The target is the phage replisome organizer protein from Lactococcus lactis subsp. cremoris.

Target sequence: MEKEKKTETEELFSNYFSIFTNLSKKNLSRRAMALQVFITLSYEQKERSVIGANNYVEYYKSKNPGDNEAKFSINAYEFLSNMMFEEYQQKVKVKKETLGGLI

Starting nanobody, numbered sequentially along the chain: QVQLVESGGGSVQAGGSLRLSCAASGYTVELGVSAWFRQAPGKGDERVAVISSLFDITNYADSVKGRFTISQDNAKNTVYLQMNSLKPEDTALYYCASFQVSRSGGLTYNWGQGTQVTVSS

Structure prediction before any mutation:
């Protein structure tokens, strides 16, 4: 029972954390802080954090095409501790205004 | 060697209060994540509350939110669960757990043996 819960938590965290380390290597030094916050989440929140992380990274890259190192991205620890993943449960698209705009 | 020893369980009538304690040795409660779990007869385990003093985080199961409070005394290396407005469905074996991230980055955890809480109507 304990091993099953630990294994699932570690698998979810590995998925979550790899999304951020793939975005920016700055996250490598924050693994322990991120994991400690991650285990405080409910199971549903852990699942939602993976969804949110994927959507955030997609959004960040679309808004910041010249930032190859993702210097201004939120780090994995802050994304969890601020519950930001709840803001990214849906894919976020970057809209372009057309010439002549909305009229 | 990590040891967790729960105390404070017992029988109480519905509406009553109990305070559970979890005395820890072999690790520092202030630097880890501590939680209370419960197991009711014939049911799976439920995480009731979790605390991280280092990150100033507490979280509760919906079933106990507003009635239970997790806290810790870092000087005594002890974690508490204050249980108010107890209901018969709170009847369970309550046990504490500690979670730490090792230097290698792995998750380590330990469980106590538990203390019985029985709430009669």
């Amino acid at each position: 029972m304990e091993k099953e819960k630990k294994t699932e938590t570690e698998e979810l965290f590995s998925n979550y954390f790899s999304i951020f380390t793939n975005l920016s290597k700055k996250n490598l030094s924050r693994r322990a802080m991120a994991l400690q916050v991650f285990i405080t989440l409910s199971y549903e929140q852990k699942e939602r954090s993976v969804i949110g992380a994927n959507n955030y990274v997609e959004y960040y890259k679309s808004k910041n095409p010249g930032d190859n190192e993702a210097k201004f991205s939120i780090n994995a620890y802050e994304f969890l501790s601020n519950m930001m993943f709840e803001e990214y449960q849906q894919k976020v698209k970057v809209k372009k205004e057309t010439l002549g705009g909305l009229i | 060697q990590v040891q967790l020893v729960e105390s404070g369980g017992g029988s109480v009538q519905a509406g009553g209060s109990l305070r559970l304690s979890c005395a820890a040795s072999g690790y520092t409660v202030e630097l880890g994540v501590s939680a209370w779990f419960r197991q009711a007869p014939g049911k799976g385990d439920e995480r009731v509350a979790v605390i991280s003093s280092l990150f100033d985080i507490t979280n509760y199961a919906d079933s106990v939110k507003g009635r239970f409070t997790i806290s810790q005394d870092n000087a005594k290396n002890t974690v508490y669960l204050q249980m108010n407005s107890l209901k018969p469905e709170d009847t369970a074996l309550y046990y504490c757990a500690s979670f730490q991230v090792s230097r290698s980055g792995g998750l380590t955890y330990n469980w106590g043996q538990g203390t019985q809480v029985t709430v009669s109507s």

All structures and binding outcomes here are computed predictions, with no affinity measurements behind them.

The first variant carried p.Val33Asp in the nanobody's CDR1, where valine rested against Gln36, Ile39 and Thr40 in a target helix. The modelled interaction became much weaker, and the starting sequence remained the working design. The variant could not be placed reliably on the target. A carboxylate pressed against Ile39 would probably lose its surrounding water without gaining a charged partner.

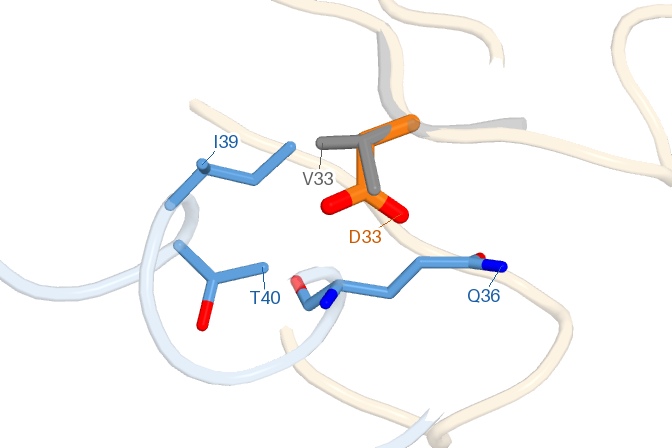
The p.Val33Asp variant is overlaid on the earlier pose near target Gln36, Ile39 and Thr40, with the old side chain gray, the new one orange and target residues blue. Each close-up shows one of several predicted models, with close polar atoms joined by dashes; the discussion ignores those that don't recur across predictions.

In CDR2, p.Leu54Asn replaced a leucine that had no consistent contact with the target. The modelled interaction was essentially unchanged, and leucine was kept. Asparagine only grazed the target's Gln36, suggesting a position at the rim of the interface, where a polar group can stay in water.

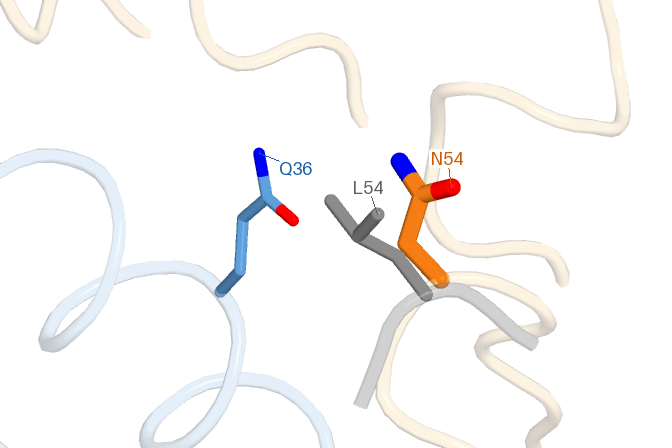
The p.Leu54Asn substitution is shown with target Gln36.

The substitution p.Phe99Tyr added a hydroxyl to a CDR3 ring that lay against the target's Ile39. This strengthened the modelled interaction, and the variant became the working design. Tyrosine still leaned on Ile39, preserving the nonpolar contact. No hydrogen bond to the target appeared, so the contacts do not explain the gain.

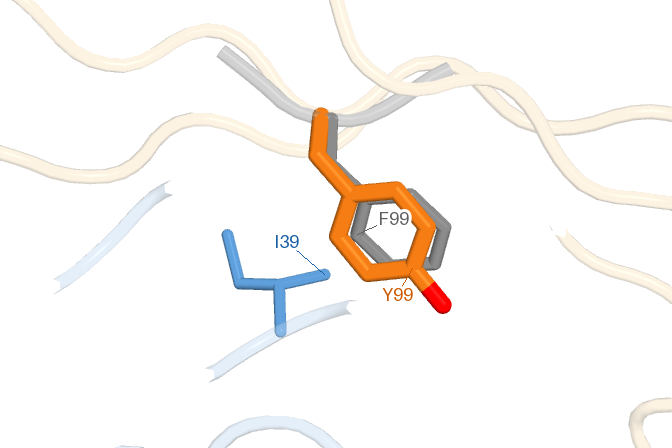
The p.Phe99Tyr substitution is shown with target Ile39.

Three substitutions came together in p.Ile57Thr/p.Val101Met/p.Gly105Ala. In CDR2, Ile57 touched the target's Val37 and Thr40. In CDR3, Val101 met target Ala32, Leu35 and Gln36, while the backbone of Gly105 hydrogen-bonded to target Arg31. The modelled interaction weakened sharply, and none of the three was kept. No dependable binding arrangement emerged. Threonine offers less nonpolar surface, methionine needs more room, and alanine restricts backbone angles open to glycine, but this variant could not separate those effects.

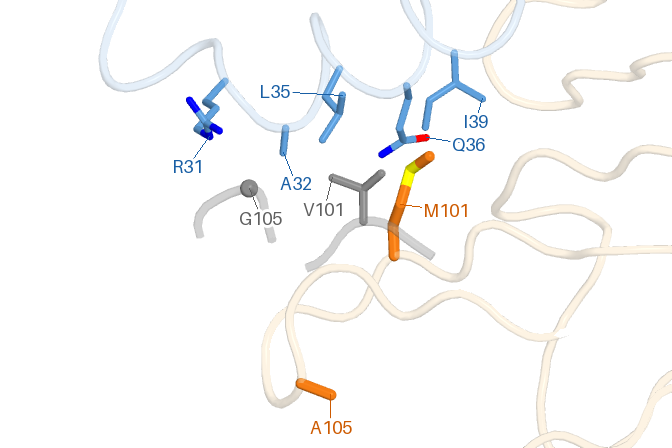
The p.Val101Met and p.Gly105Ala substitutions are overlaid on the earlier pose with target Arg31, Ala32, Leu35, Gln36 and Ile39.

Next, p.Leu107Glu put an acid in CDR3, where leucine touched the target's Ile39 in the working design. A far weaker modelled interaction resulted, so leucine stayed. The position of the nanobody became uncertain. Glutamate is a poor partner for an aliphatic side chain, and repulsion from the target's nearby Glu10 may have added to the cost.

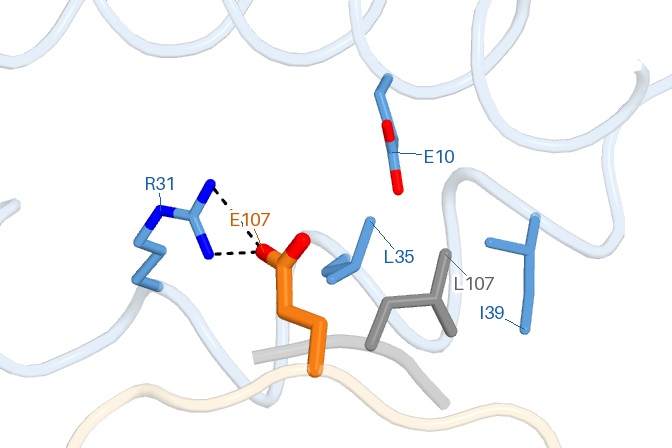
The p.Leu107Glu substitution is shown with target Glu10, Arg31, Leu35 and Ile39.

With p.Ser102Leu, a larger, nonpolar residue replaced a CDR3 serine that just brushed the target's Ala32. The modelled interaction held about level, and the working design was unchanged. Leucine found no lasting target contact. Added hydrophobic surface presumably helps only when there is something within reach to cover.

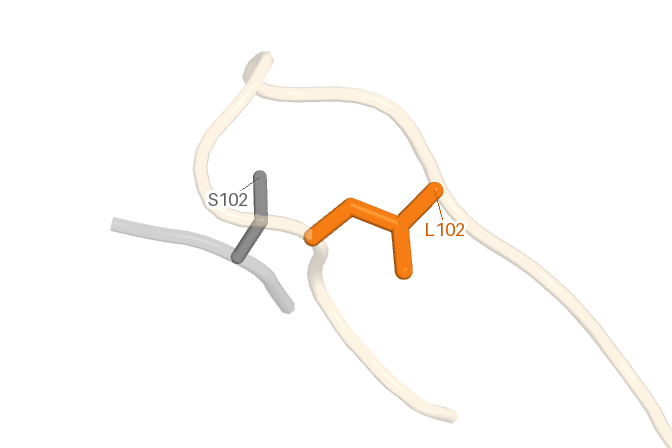
The p.Ser102Leu substitution is shown, with no target residue close enough to be drawn.

The variant p.Tyr99Arg exchanged the CDR3 ring beside target Ile39 for a flexible, positively charged side chain. It made the modelled interaction much weaker, and Tyr99 was retained. The prediction did not settle on a convincing complex. Both phenylalanine and tyrosine had been accommodated here, which suggested that Ile39 was better served by an aromatic face than by a charge.

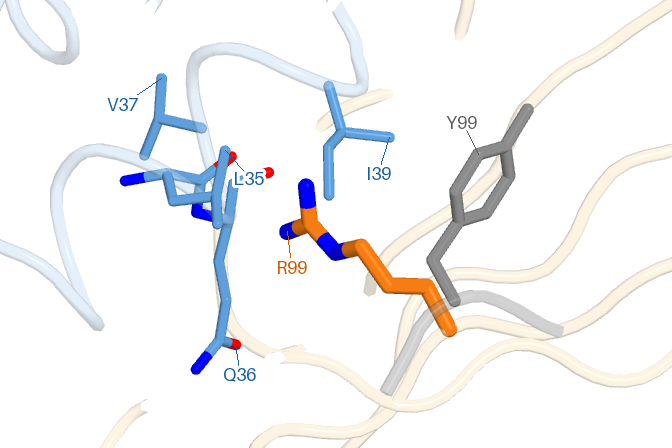
The p.Tyr99Arg variant is overlaid on the earlier pose with target Leu35, Gln36, Val37 and Ile39.

Back in CDR1, p.Val33Trp enlarged the valine that now contacted only the target's Ile39. The modelled interaction fell off steeply, and the variant was set aside. No reliable placement was found, possibly because the indole was too large for the space against the helix. Together with the aspartate result, this pointed to a position that needed to be both small and nonpolar.

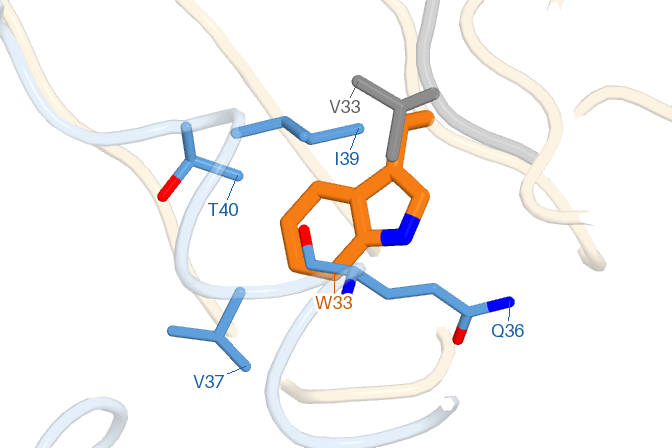
The p.Val33Trp substitution is shown with target Gln36, Val37, Ile39 and Thr40.

The CDR2 substitution p.Val50Arg replaced a valine nestled against the target's Thr40. Here the modelled interaction grew far weaker, and Val50 stayed. The complex was too uncertain to assign new contacts. Arginine may have crowded Thr40, and it would have brought more positive charge to a region where the nanobody's Arg47 already lay near the target's Lys46.

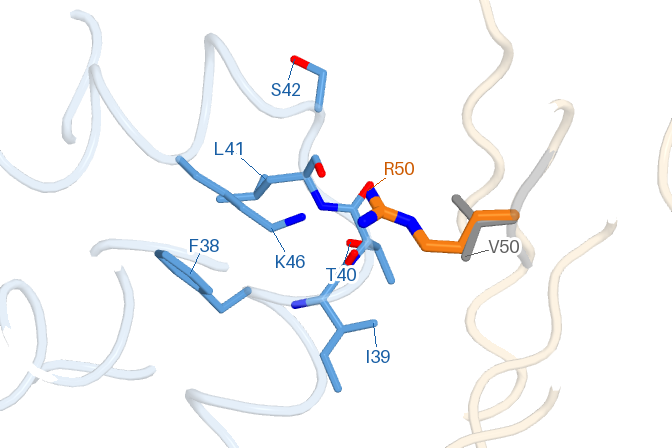
The p.Val50Arg variant is overlaid on the earlier pose with target Phe38, Ile39, Thr40, Leu41, Ser42 and Lys46.

In p.Ile57Ser, serine took the place of the CDR2 isoleucine that covered target Val37 and Thr40. The modelled interaction was greatly weakened, leaving the working design as it was. The variant had no well-defined position on the target, probably because serine was too short and polar to cover the same surface. The threonine tried earlier might have shared this drawback, although it was never examined alone.

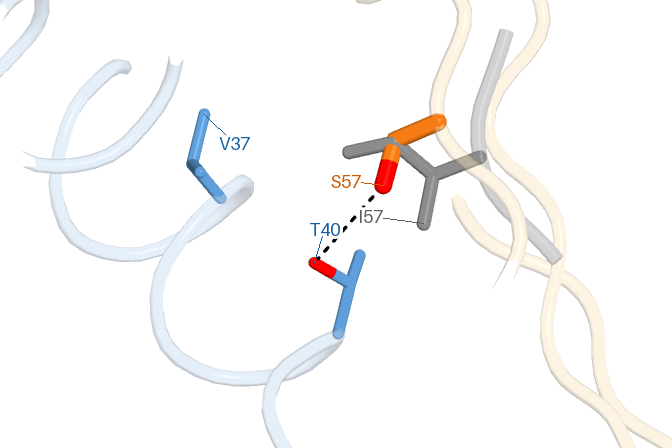
The p.Ile57Ser substitution is shown with target Val37 and Thr40.

The variant p.Ser52Leu/p.Asp56Gly/p.Tyr109Gln altered two loops. In CDR2, Ser52 made only glancing contact with target Thr40, and Asp56 had no regular partner on the target. In CDR3, Tyr109 rested on target Lys6. The modelled interaction got stronger, and all three substitutions entered the working design.

Leu52 now lay across the target's Gln36, Val37 and Thr40, while Gly56 stayed out of contact and Gln109 still met Lys6. Elsewhere in the nanobody, the Leu31 backbone gained a hydrogen bond to target Gln36, Val33 regained contact with that residue as Phe55 lost it, and Leu107 reached target Lys6. Fuller coverage of the helix by Leu52 is a plausible explanation, but none of the three substitutions can be credited individually.

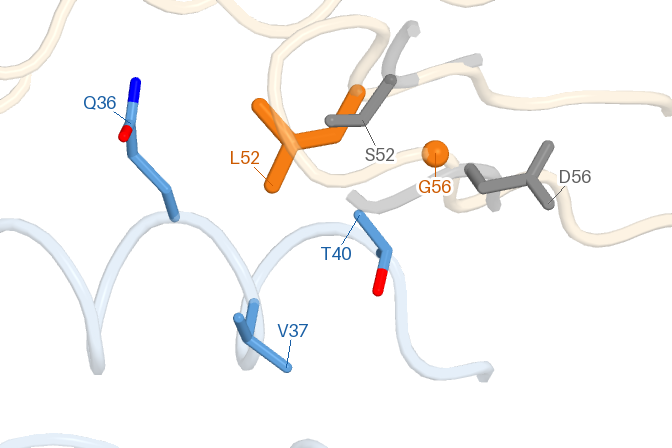
The p.Ser52Leu and p.Asp56Gly substitutions are shown with target Gln36, Val37 and Thr40.

The substitution p.Leu31Val shortened the CDR1 residue whose backbone had just acquired the hydrogen bond to target Gln36. A large weakening of the modelled interaction followed, and Leu31 was kept. The binding arrangement could no longer be determined. Valine has the same backbone groups, so the contacts alone do not explain the loss, though branching close to the main chain may have changed the loop's shape.

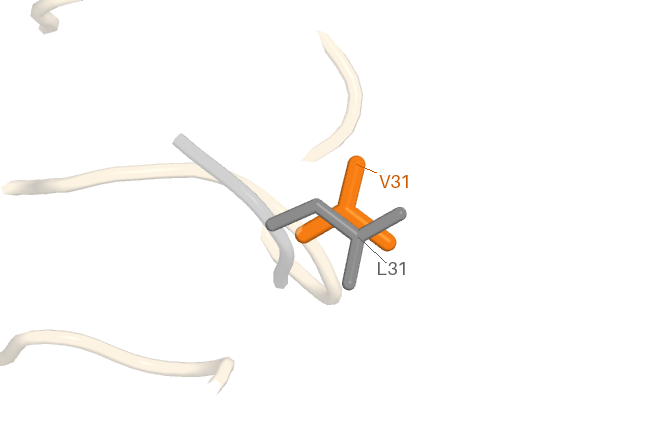
The p.Leu31Val substitution is shown, with no target residue near enough to be drawn.

In CDR2, p.Phe55Leu removed a ring that touched the target's Met33, Val37 and Tyr77. The modelled interaction was much weaker with leucine, so phenylalanine remained. No trustworthy complex was obtained. Since both residues are hydrophobic, the likely difference lay in the reach and flat face of the ring.

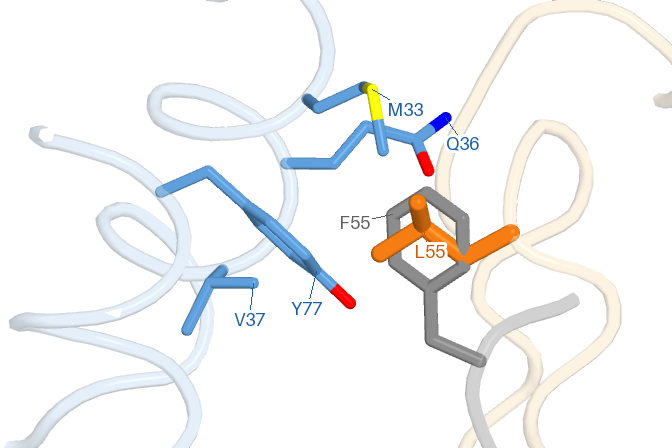
The p.Phe55Leu substitution is shown with target Met33, Gln36, Val37 and Tyr77.

The variant p.Leu107Gln returned to the CDR3 leucine, which by now touched target Lys6, Glu10 and Ile39 and hydrogen-bonded to Lys6 through its backbone. It weakened the modelled interaction severely and was not adopted. As with glutamate, the nanobody could not be positioned with any certainty. Glutamine is neutral, so charge repulsion could not account for both results, and loss of nonpolar contact was the more likely common cause.

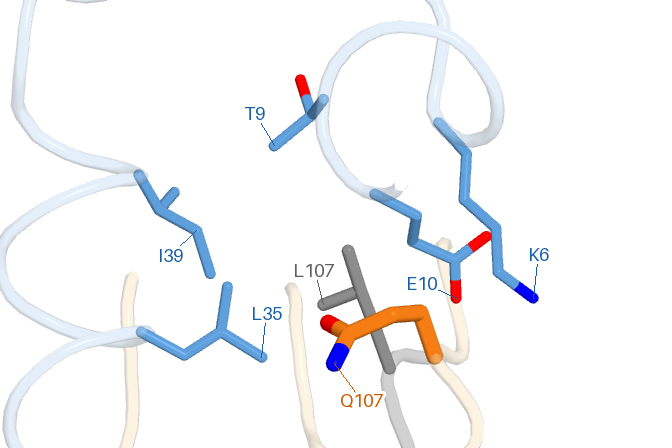
The p.Leu107Gln variant is overlaid on the earlier pose with target Lys6, Thr9, Glu10, Leu35 and Ile39.

At the same position, p.Leu107Ile moved the branch point of the side chain that met target Lys6, Glu10 and Ile39. The modelled interaction became stronger, and this variant took over as the working design. Isoleucine touched the target's Thr9, Glu10, Leu35 and Ile39, and its backbone hydrogen-bonded to both Lys6 and Glu10. It appeared to keep the nonpolar character missing from glutamate and glutamine while fitting better than leucine between two helical stretches of the target.

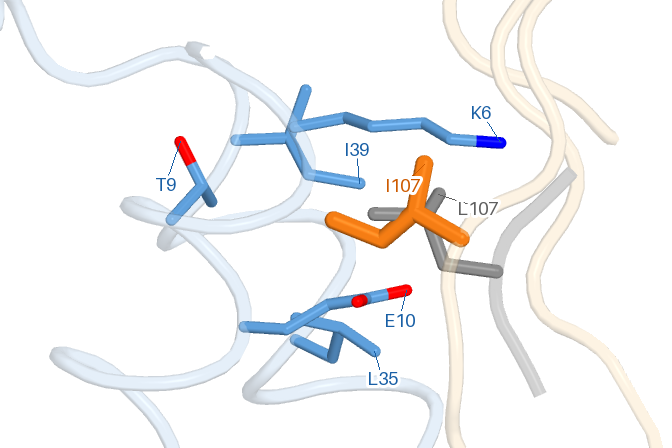
The p.Leu107Ile substitution is shown with target Lys6, Thr9, Glu10, Leu35 and Ile39.

The substitution p.Phe55Leu was then made in this new background, where the CDR2 ring contacted target Met33 and Val37 but no longer Tyr77. Once more the modelled interaction weakened greatly, and Phe55 stayed. The placement was again unreliable, suggesting that the ring mattered for its fit against Met33 and Val37 even without the Tyr77 contact.

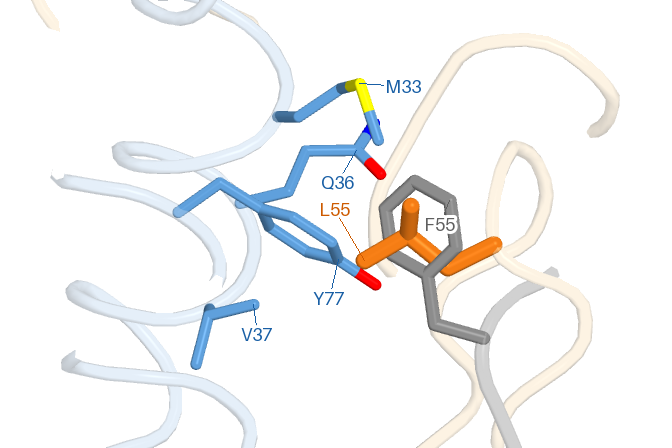
The p.Phe55Leu substitution is shown in the Ile107 background with target Met33, Gln36, Val37 and Tyr77.

The combination p.Phe55Leu/p.Gly105Ala/p.Gln109Arg changed the ring against target Met33 and Val37, the glycine whose backbone bonded to target Arg31, and a glutamine that now only skimmed target Lys6. The result was a far weaker modelled interaction, and the working design stood. No credible arrangement was predicted. Leucine at position 55 had caused such a loss by itself, so little could be learned about the two CDR3 substitutions.

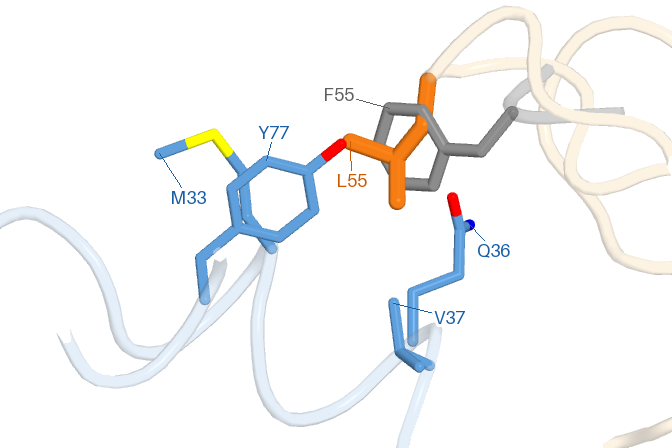
The p.Phe55Leu substitution of the triple variant is shown with target Met33, Gln36, Val37 and Tyr77.

With p.Leu54Lys, a positive charge replaced the CDR2 leucine that still lacked a consistent target contact. The modelled interaction stayed about the same, and lysine was not carried forward. It formed a hydrogen bond to target Gln36, and the nanobody's framework Tyr95 picked up a contact with target Met1. An exposed hydrogen bond competes with water and may bring little net benefit, which fits the similar indifference to asparagine here.

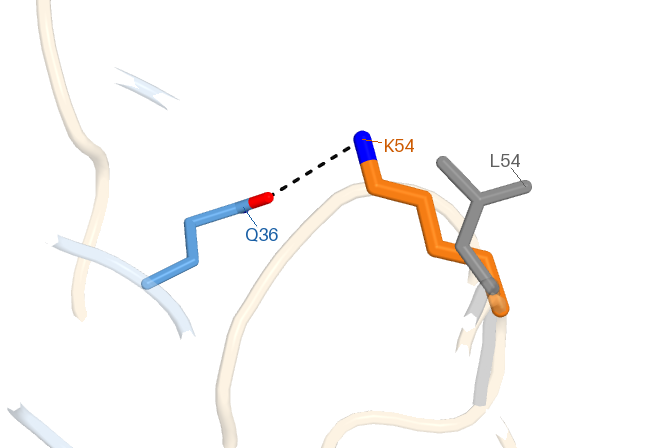
The p.Leu54Lys substitution is shown with target Gln36.

The best design overall carried p.Ser52Leu/p.Asp56Gly/p.Phe99Tyr/p.Leu107Ile/p.Tyr109Gln. Its modelled interaction was far stronger than that of the starting nanobody, although the predicted interface was only moderately certain.

Final nanobody sequence: QVQLVESGGGSVQAGGSLRLSCAASGYTVELGVSAWFRQAPGKGDERVAVILSLFGITNYADSVKGRFTISQDNAKNTVYLQMNSLKPEDTALYYCASYQVSRSGGITQNWGQGTQVTVSS

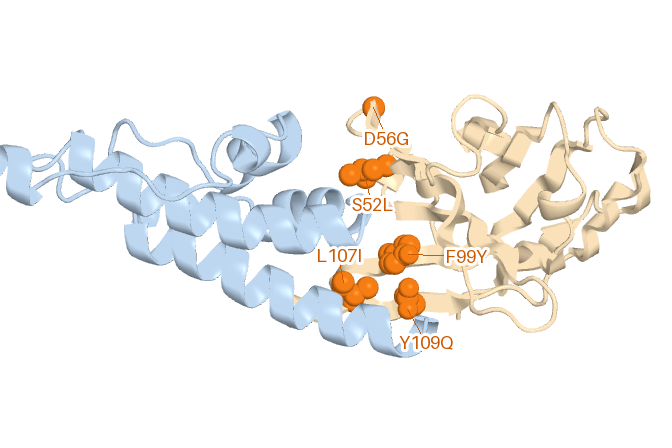
The whole final complex is shown with the target pale blue, the nanobody pale orange and the side chains that differ from the start as orange spheres.

For this target, the predictions favor close nonpolar coverage of the helical surface from Ala32 to Thr40. Around target Ile39, they favor a small aliphatic residue at nanobody position 33, an aromatic ring at 99, with tyrosine ahead of phenylalanine, and isoleucine at 107, which also reaches target Thr9, Glu10 and Leu35. Around target Val37 and Thr40, they favor a compact valine at 50, isoleucine at 57 and phenylalanine at 55, whose ring extends to target Met33. Nanobody Leu52 and Val101 add to this coverage, although neither was examined in isolation.

Predicted hydrogen bonds border these contacts. The backbones of nanobody Leu31, Gly105 and Ile107 engage target Gln36, Arg31 and the Lys6/Glu10 pair, respectively, and the predictions favor leucine over valine at 31. Framework Arg47 bonds to the target backbone from Ile39 to Leu41, and CDR2 Asn59 to the Thr40 backbone and to Gln45. Neither was varied, so their importance is inferred from the structure alone.

The predictions disfavor charge at nanobody positions 33, 50, 99 and 107, polar replacements at 57 and 107, a bulky ring at 33 and loss of the ring at 55. Positions 54 and 102 tolerated the changes tried but gained nothing. Within the contact surface, the predictions favor keeping side chains nonpolar or aromatic and refining their shape.